# A nanobody against a Pseudonocardia DUF222 domain-containing protein

The target, a DUF222 domain-containing protein from Pseudonocardia: MSPSTNQPLLTPRHLAMLRAVAAGRGEALCGCEPDLLIDGRFCDHLATHELFHAGLIITAEPGPIGRRVAADITDIGRQALTVA

The starting nanobody: QVQLVESGGGLVQAGGSLRLSCAASGITLSDYYNGWYRQAPGKERELVAGITPGIAFTYYADSVKGRFTISRDNAKNTVYLQMNSLKPEDTAVYYCAAKDDPRGEYDYWGQGTQVTVSS

This is the structural model for those sequences.
């Protein structure tokens, strides 16, 4: 069976990023498509987009383009960690 | 103009199955949180199941886990609720809903479809 459906799936990379954000190690670089930093290093751009788009992570506060703010895990994001 | 239309409700005996559908127009469902809610007479509307935009991560109320499955067909712009092992307690009007903000209220609601489970 083809692994491709018409929907992307959570990967181990997504889960590792979620665990790091839940541990308070995440910052977001504000913008239309926020970037995520874990321990000061940029994460994979596609995985970051997917996590923000699905609402599993969110910026802790609004900020102008280019400002770094804390990244937070959402309630739905925490549920993803308990299922995994 | 956004429209969500539920179908598939009806009368079924306990232990039976039903599949609800919610066809959307005016929005692309995969960009939205999609949810099924239900409301029994005299009770508050409650979340039954949800699916996230983009990544199809699904989540369920404890009362339906293992019995109900939410899914989305992006090509048909339709979300489904497969309801198995139905109980009389599942009797309610079932509503499809959509929102684009994880912290916000649901912006769009269907008119609902009645599900009645007889003992």
């Amino acid at each position: 069976m083809s692994p491709s459906t018409n929907q992307p799936l959570l990967t181990p990379r997504h889960l590792a990023m979620l665990r790091a954000v839940a541990a308070g190690r995440g910052e977001a670089l504000c913008g239309c498509e926020p970037d995520l930093l874990i321990d000061g290093r940029f994460c994979d751009h596609l995985a970051t987009h997917e996590l923000f788009h699905a609402g599993l992570i969110i910026t802790a506060e609004p900020g102008p383009i280019g400002r770094r703010v804390a990244a937070d895990i959402t309630d739905i994001g925490r549920q993803a960690l308990t299922v995994a | 103009q956004v429209q969500l239309v539920e179908s598939g409700g009806g009368l079924v005996q306990a232990g039976g199955s039903l599949r609800l559908s919610c066809a959307a127009s005016g929005i692309t469902l995969s960009d939205y949180y999609n949810g099924w809610y239900r409301q029994a007479p005299g009770k508050e509307r409650e979340l039954v199941a949800g699916i996230t935009p983009g990544i199809a991560f699904t989540y369920y109320a404890d009362s339906v886990k293992g019995r109900f499955t939410i899914s989305r067909d992006n090509a048909k712009n339709t979300v489904y609720l497969q309801m198995n092992s139905l109980k009389p307690e599942d009797t309610a009007v079932y509503y499809c809903a959509a929102k684009d903000d994880p912290r916000g209220e649901y912006d769009y609601w269907g008119q609902g479809t009645q599900v009645t489970v007889s003992s």

The site combines a target loop around Pro8 and Leu10, a helix end at His53, Ala54 and Gly55, and another helix bearing Ile76, Gln79 and Ala80. The binder's CDR2 spans all three, flanked by CDR1 and CDR3. Numbering is sequential along each chain, without an antibody scheme. All structures and binding effects here come from computation, not experiment.

## The helix end and its flanks

Trial 1 changes glycine 54 to arginine and arginine 103 to leucine. The glycine grazes target Gln7, Pro8 and His53; the arginine rests on target Ile58. The predicted hold is looser than that of the incumbent, the best design so far. No reliable pose emerges, so the cause is unclear.

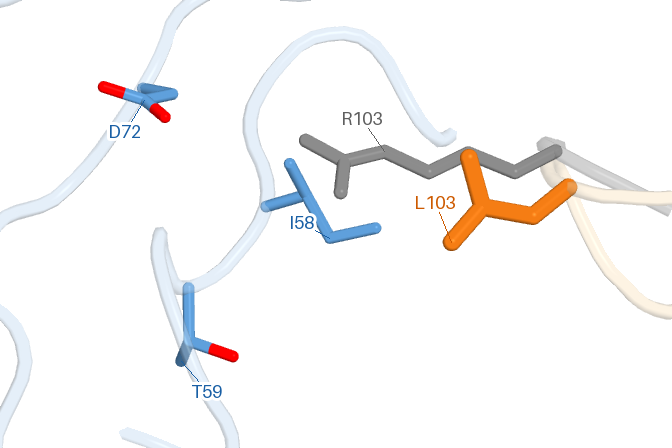
Arginine 103 to leucine, overlaid on the earlier pose near target Ile58 and Thr59, with the old side chain gray, the new orange and target residues blue. Only one of the repeated predictions is pictured each time, with dashes for its possible hydrogen bonds; the text follows the consensus of the predictions, so the two can differ.

Trial 2 changes tyrosine 33 to phenylalanine, threonine 52 to valine and proline 102 to leucine. The tyrosine hydrogen-bonds to the target backbone at Ala54 and Gly55 and touches Ala54 and Ile76; the threonine meets Ala54, the proline Gly55. This variant is predicted to bind far more tightly and becomes the incumbent.

Binder Phe33 keeps target Ile76, Val52 keeps Ala54, and Leu102 reaches Gly55 and Thr74. Binder Arg103 and the Tyr60 backbone gain hydrogen bonds to target Thr59 and Gln79 respectively, while binder Ile55 trades Pro8 and His14 for Ala54. Burying hydroxyls costs hydration, so this patch may prefer nonpolar partners, though no substitution earns the credit alone.

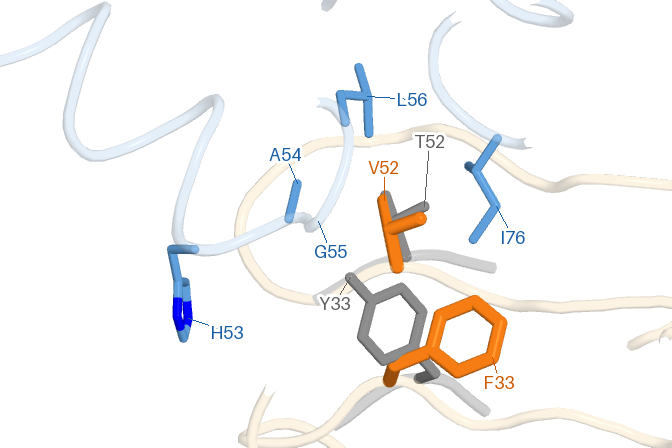
Tyrosine 33 to phenylalanine and threonine 52 to valine, beside target Ala54, Gly55 and Ile76.

## CDR2 between the Ile76 helix and the Pro8 loop

Trial 3 changes phenylalanine 57 to leucine, tyrosine 59 to phenylalanine and arginine 103 to tyrosine. Both original rings cover target Ile76 and Gln79, the phenylalanine also reaching Leu10 and Ala80; the arginine engages Ile58 and Thr59. We would expect much weaker binding than the incumbent's. The variant cannot be placed reliably, but leucine may cover too little of the hydrophobic surface.

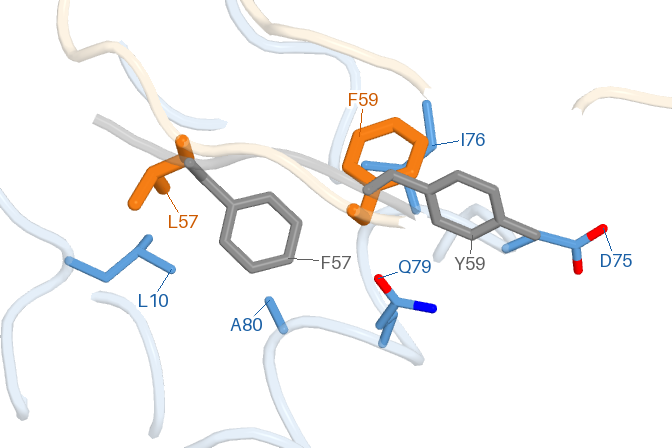
Phenylalanine 57 to leucine and tyrosine 59 to phenylalanine, overlaid near target Leu10, Ile76 and Gln79.

Trial 4 changes proline 53 to glycine and alanine 56 to phenylalanine. The proline lies against target His53 and Ala54, and the alanine shares a backbone hydrogen bond with target Pro8. The variant is predicted to bind much less strongly. Its pose is uncertain; added flexibility and bulk could each disturb that backbone pairing.

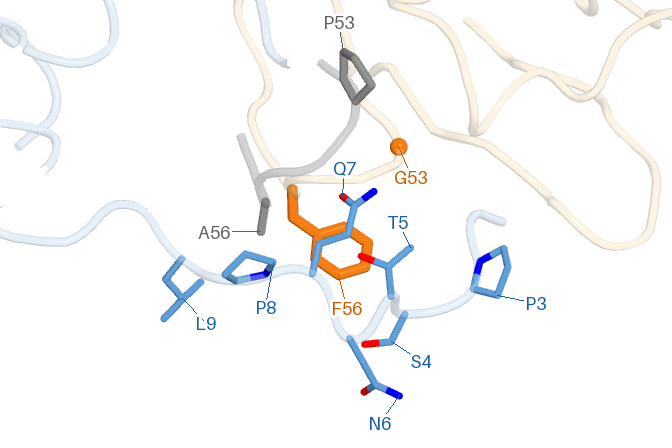
Proline 53 to glycine and alanine 56 to phenylalanine, overlaid near target Gln7, Pro8 and Leu9.

Trial 5 changes glycine 54 to serine and isoleucine 55 to tyrosine. The glycine skims target Gln7, Pro8 and His53, while the isoleucine sits among Leu10, Glu50 and Ala54. The computed hold is far looser. No dependable structure results, though this turn may lack room for larger side chains.

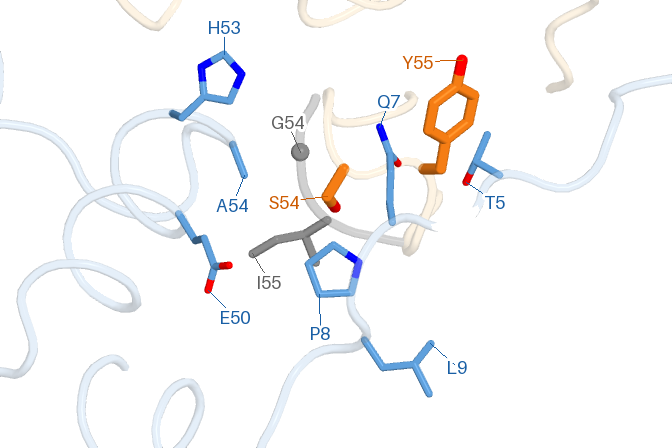
Glycine 54 to serine and isoleucine 55 to tyrosine, overlaid near target Pro8, Glu50 and Ala54.

## CDR3 and the surface around Gly55

Trial 6 changes isoleucine 55 to valine and arginine 103 to tyrosine. The isoleucine touches target Leu10, Glu50 and Ala54, the arginine Ile58 and Thr59. Modelling flags the pair as probably far looser than the incumbent. The contacts are unresolved; valine may be too short, or the arginine's hydrogen bond may be missed.

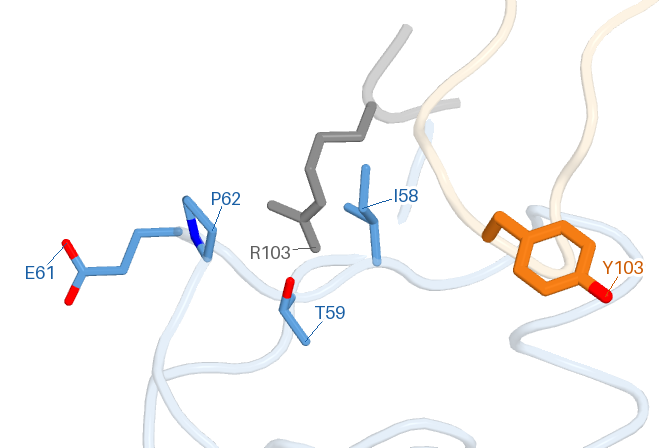
Arginine 103 to tyrosine, overlaid near target Ile58 and Thr59.

Trial 7 changes alanine 56 to glycine and leucine 102 to valine. The alanine pairs with the backbone of target Pro8, and the leucine covers Gly55 and Thr74. Expected binding is much weaker than the incumbent's, with no settled pose. Both substitutions remove nonpolar surface, and glycine may also slacken CDR2.

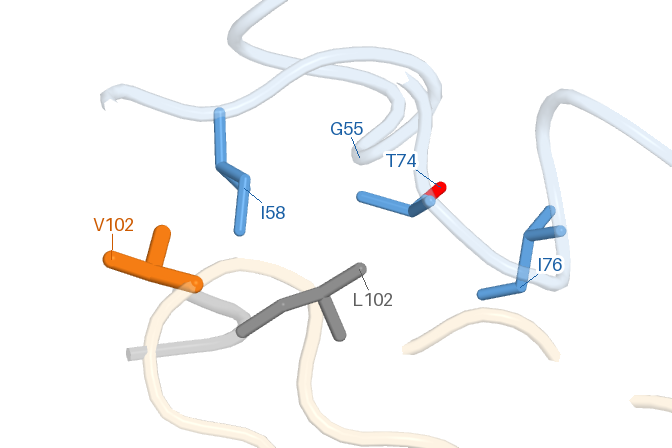
Leucine 102 to valine, beside target Gly55 and Thr74.

Trial 8 changes aspartate 101 to threonine and glutamate 105 to lysine. Neither acid has a lasting contact with the target. The variant is predicted to bind more strongly and becomes the incumbent.

Binder Thr101 hydrogen-bonds to the backbone of target His53 and touches Gly55, while binder Lys105 finds no steady partner. Binder Leu102 shifts from target Gly55 to His53, and Arg103 releases Ile58 and Thr59. Helix ends expose carbonyls, which plausibly suit a hydroxyl donor better than a carboxylate, although the altered net charge may contribute too.

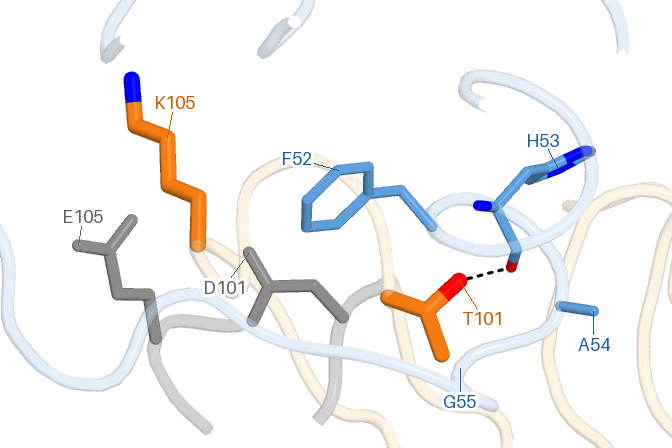
Aspartate 101 to threonine and glutamate 105 to lysine, with target His53 and Gly55.

## The packing around Pro8 and Ala54

Trial 9 changes aspartate 31 to serine and isoleucine 55 to leucine. The aspartate only brushes target His53; the isoleucine meets Leu10, Glu50 and Ala54. The predicted hold is tighter, and both substitutions are carried forward.

Binder Leu55 exchanges target Leu10 for Pro8, and binder Ala56 now also lies against Gln7 and Leu9. Leucine branches farther from the backbone, which may seat CDR2 closer to the target loop. Binder Ser31 remains marginal, but removing the charge could matter.

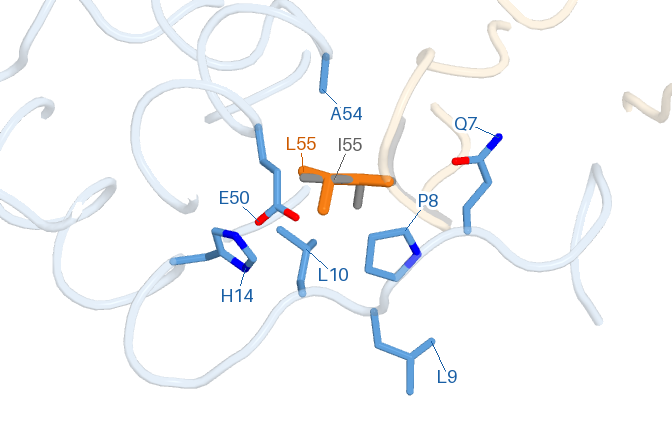
Isoleucine 55 to leucine, among target Pro8, Leu10, Glu50 and Ala54.

Trial 10 changes valine 52 to leucine and tyrosine 59 to phenylalanine. The valine abuts target Ala54, the tyrosine Ile76 and Gln79. The pair is flagged as probably far looser than the incumbent in the model. With no trustworthy pose, crowding at Ala54 cannot be distinguished from loss of the hydroxyl.

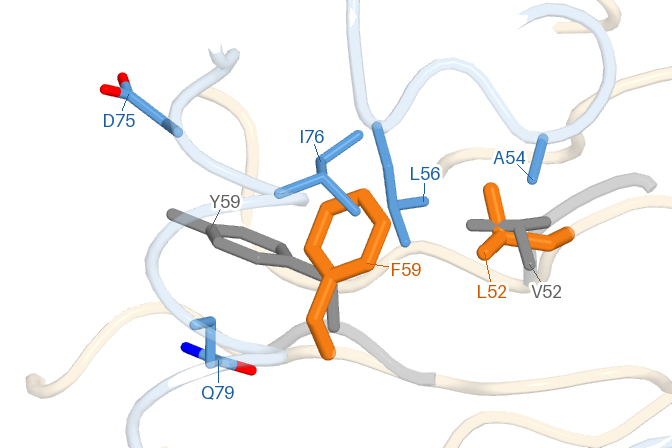
Valine 52 to leucine and tyrosine 59 to phenylalanine, overlaid near target Ala54, Ile76 and Gln79.

Trial 11 changes leucine 55 to glutamine and tyrosine 59 to threonine. The leucine contacts target Pro8, Glu50 and Ala54, the tyrosine Ile76 and Gln79. We would expect far weaker binding than the incumbent's. The geometry is undetermined, but both substitutions plausibly sacrifice hydrophobic packing.

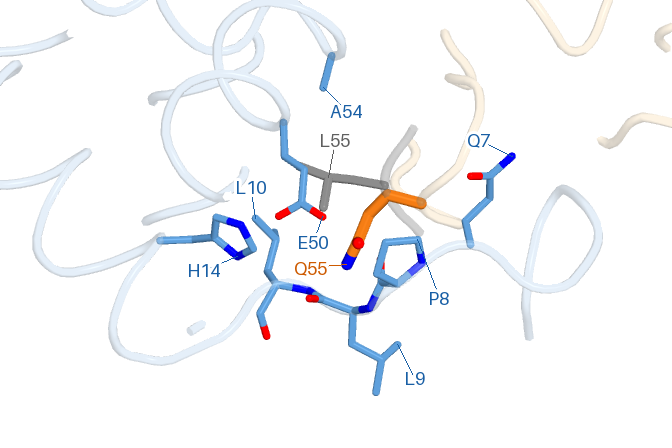
Leucine 55 to glutamine, overlaid near target Pro8, Glu50 and Ala54.

Trial 12 changes leucine 55 to methionine, alanine 56 to methionine and leucine 102 to valine. The first two together touch target Gln7 through Leu9, Glu50 and Ala54; the third touches His49 and His53. The variant is computed to bind far less strongly. No clear pose explains this, though methionine may be too bulky at position 56.

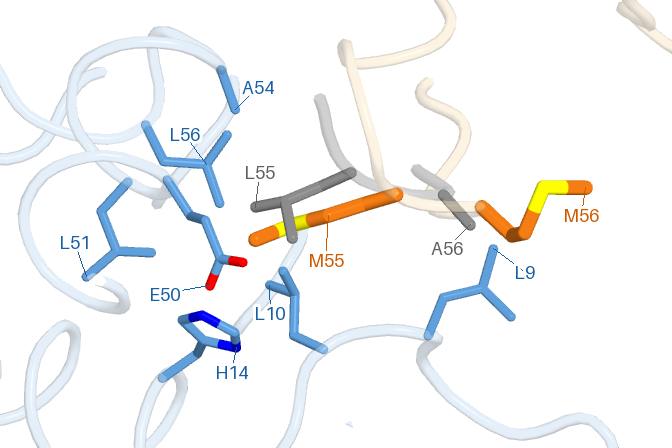
Leucine 55 and alanine 56 to methionine, beside target Leu9, Leu10 and Glu50.

## The Ile76 face and the His53 edge

Trial 13 changes phenylalanine 33 to tryptophan and isoleucine 51 to leucine. The original residues rest on target Ile76 and Pro3 respectively. The predicted hold is far looser. The binder's placement is uncertain; the larger indole may not fit beside Ile76.

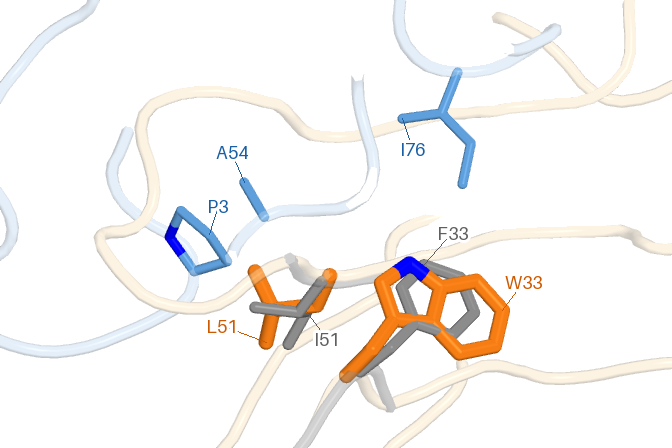
Phenylalanine 33 to tryptophan and isoleucine 51 to leucine, overlaid near target Pro3 and Ile76.

Trial 14 changes tyrosine 59 to glutamine, threonine 101 to serine and leucine 102 to histidine. The tyrosine covers target Ile76 and Gln79, the threonine engages His53 and Gly55, and the leucine meets His49 and His53. Modelling marks the variant as probably far looser than the incumbent, without a credible pose. All three substitutions reduce nonpolar character, a possible shared cause.

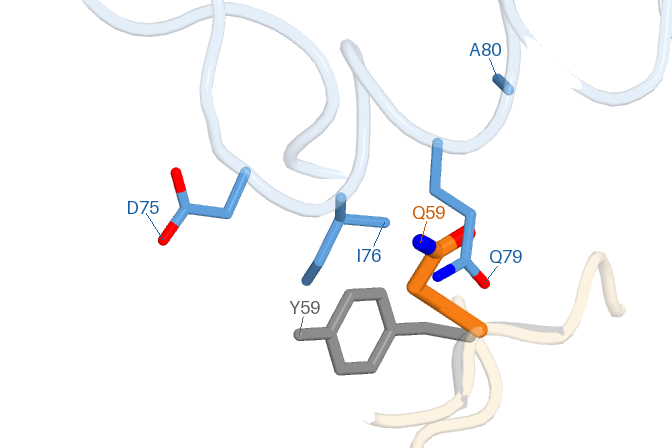
Tyrosine 59 to glutamine, overlaid near target Ile76 and Gln79.

Trial 15 changes proline 53 to isoleucine, leucine 55 to threonine and phenylalanine 57 to tyrosine. The proline and leucine flank target Ala54, and the phenylalanine nestles among Leu10, Ile76, Gln79, Ala80 and Val83. Expected binding is much weaker than the incumbent's. Contacts cannot be assigned, but hydroxyls may be costly in these largely nonpolar surroundings.

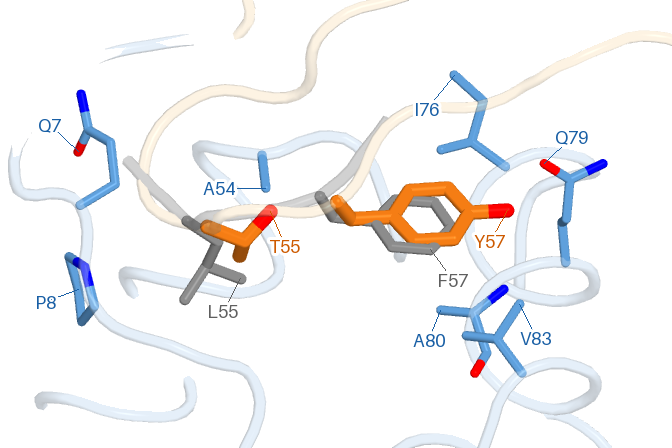
Leucine 55 to threonine and phenylalanine 57 to tyrosine, overlaid near target Pro8, Ala54, Ala80 and Val83.

Trial 16 changes phenylalanine 33 to methionine, threonine 101 to tyrosine and leucine 102 to histidine. The phenylalanine touches target Ile76, the threonine bonds to the His53 backbone, and the leucine meets His49 and His53. The variant is predicted to bind much less strongly.

Binder Met33 retains target Ile76, and His102 keeps only His53. Binder Tyr101 spreads over target Gly55, Ile58 and Thr74 but lacks the hydrogen bond. Its broader contact apparently fails to offset the combined losses.

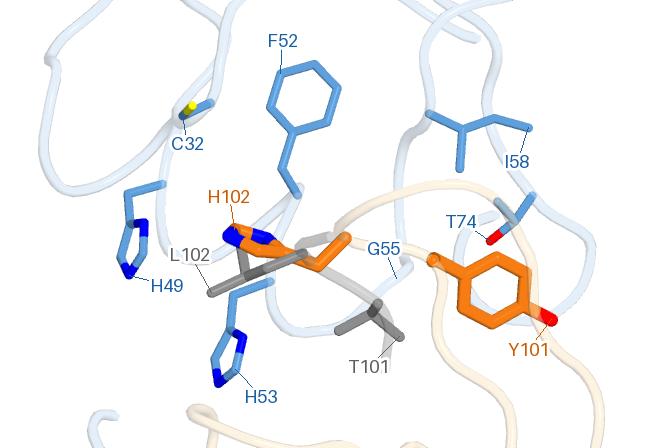
Threonine 101 to tyrosine and leucine 102 to histidine, beside target His53, Gly55, Ile58 and Thr74.

Trial 17 changes proline 53 to histidine, tyrosine 59 to phenylalanine and threonine 101 to tyrosine. The proline touches target His53 and Ala54, the tyrosine Ile76 and Gln79, and the threonine His53 and Gly55. The computed hold is looser.

The new histidine touches only target His53, binder Phe59 preserves the tyrosine's partners, and binder Tyr101 meets only Gly55. Losing the Ala54 contact and the threonine's hydrogen bond may account for the decline.

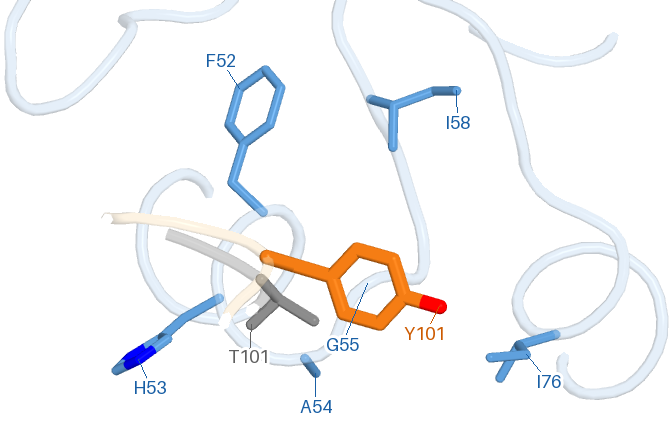
Threonine 101 to tyrosine, beside target His53 and Gly55.

## The whole interface

The best design comes from trial 9, includes the substitutions of trials 2 and 8, and is predicted to bind far more tightly than the start, in a confidently modelled pose: QVQLVESGGGLVQAGGSLRLSCAASGITLSSYFNGWYRQAPGKERELVAGIVPGLAFTYYADSVKGRFTISRDNAKNTVYLQMNSLKPEDTAVYYCAAKDTLRGKYDYWGQGTQVTVSS

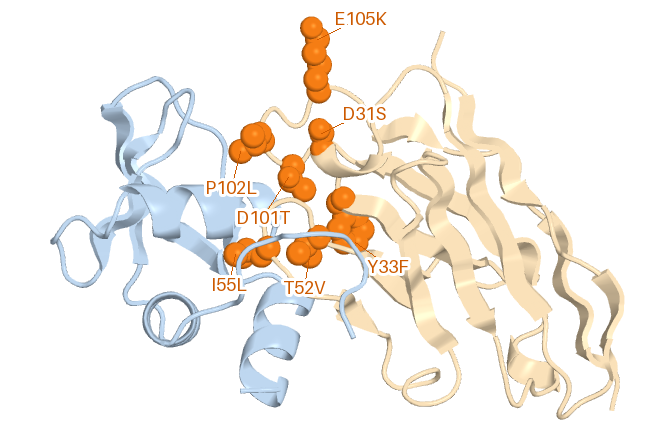
The final complex, with the target pale blue, the binder pale orange and side chains that differ from the start as orange spheres.

The predictions favor a closely fitted, largely nonpolar binder surface. Binder Phe33, Phe57, Tyr59 and framework Leu47 surround target Ile76. Compact Val52 and Pro53 cover target Ala54, Leu55 bridges to target Pro8, and Leu102 lies against target His49 and His53. Hydrogen bonds join the binder's small Ala56 to the Pro8 backbone, its Thr101 to the His53 backbone, and its Tyr60 backbone to Gln79.

The same predictions disfavor extra bulk at binder positions 33, 52, 54 and 56, polar or shortened side chains at 55 and 102, an aromatic ring at 101, and replacement of Pro53, Phe57 or Tyr59. Because every trial combines substitutions, each of these positional preferences remains an inference.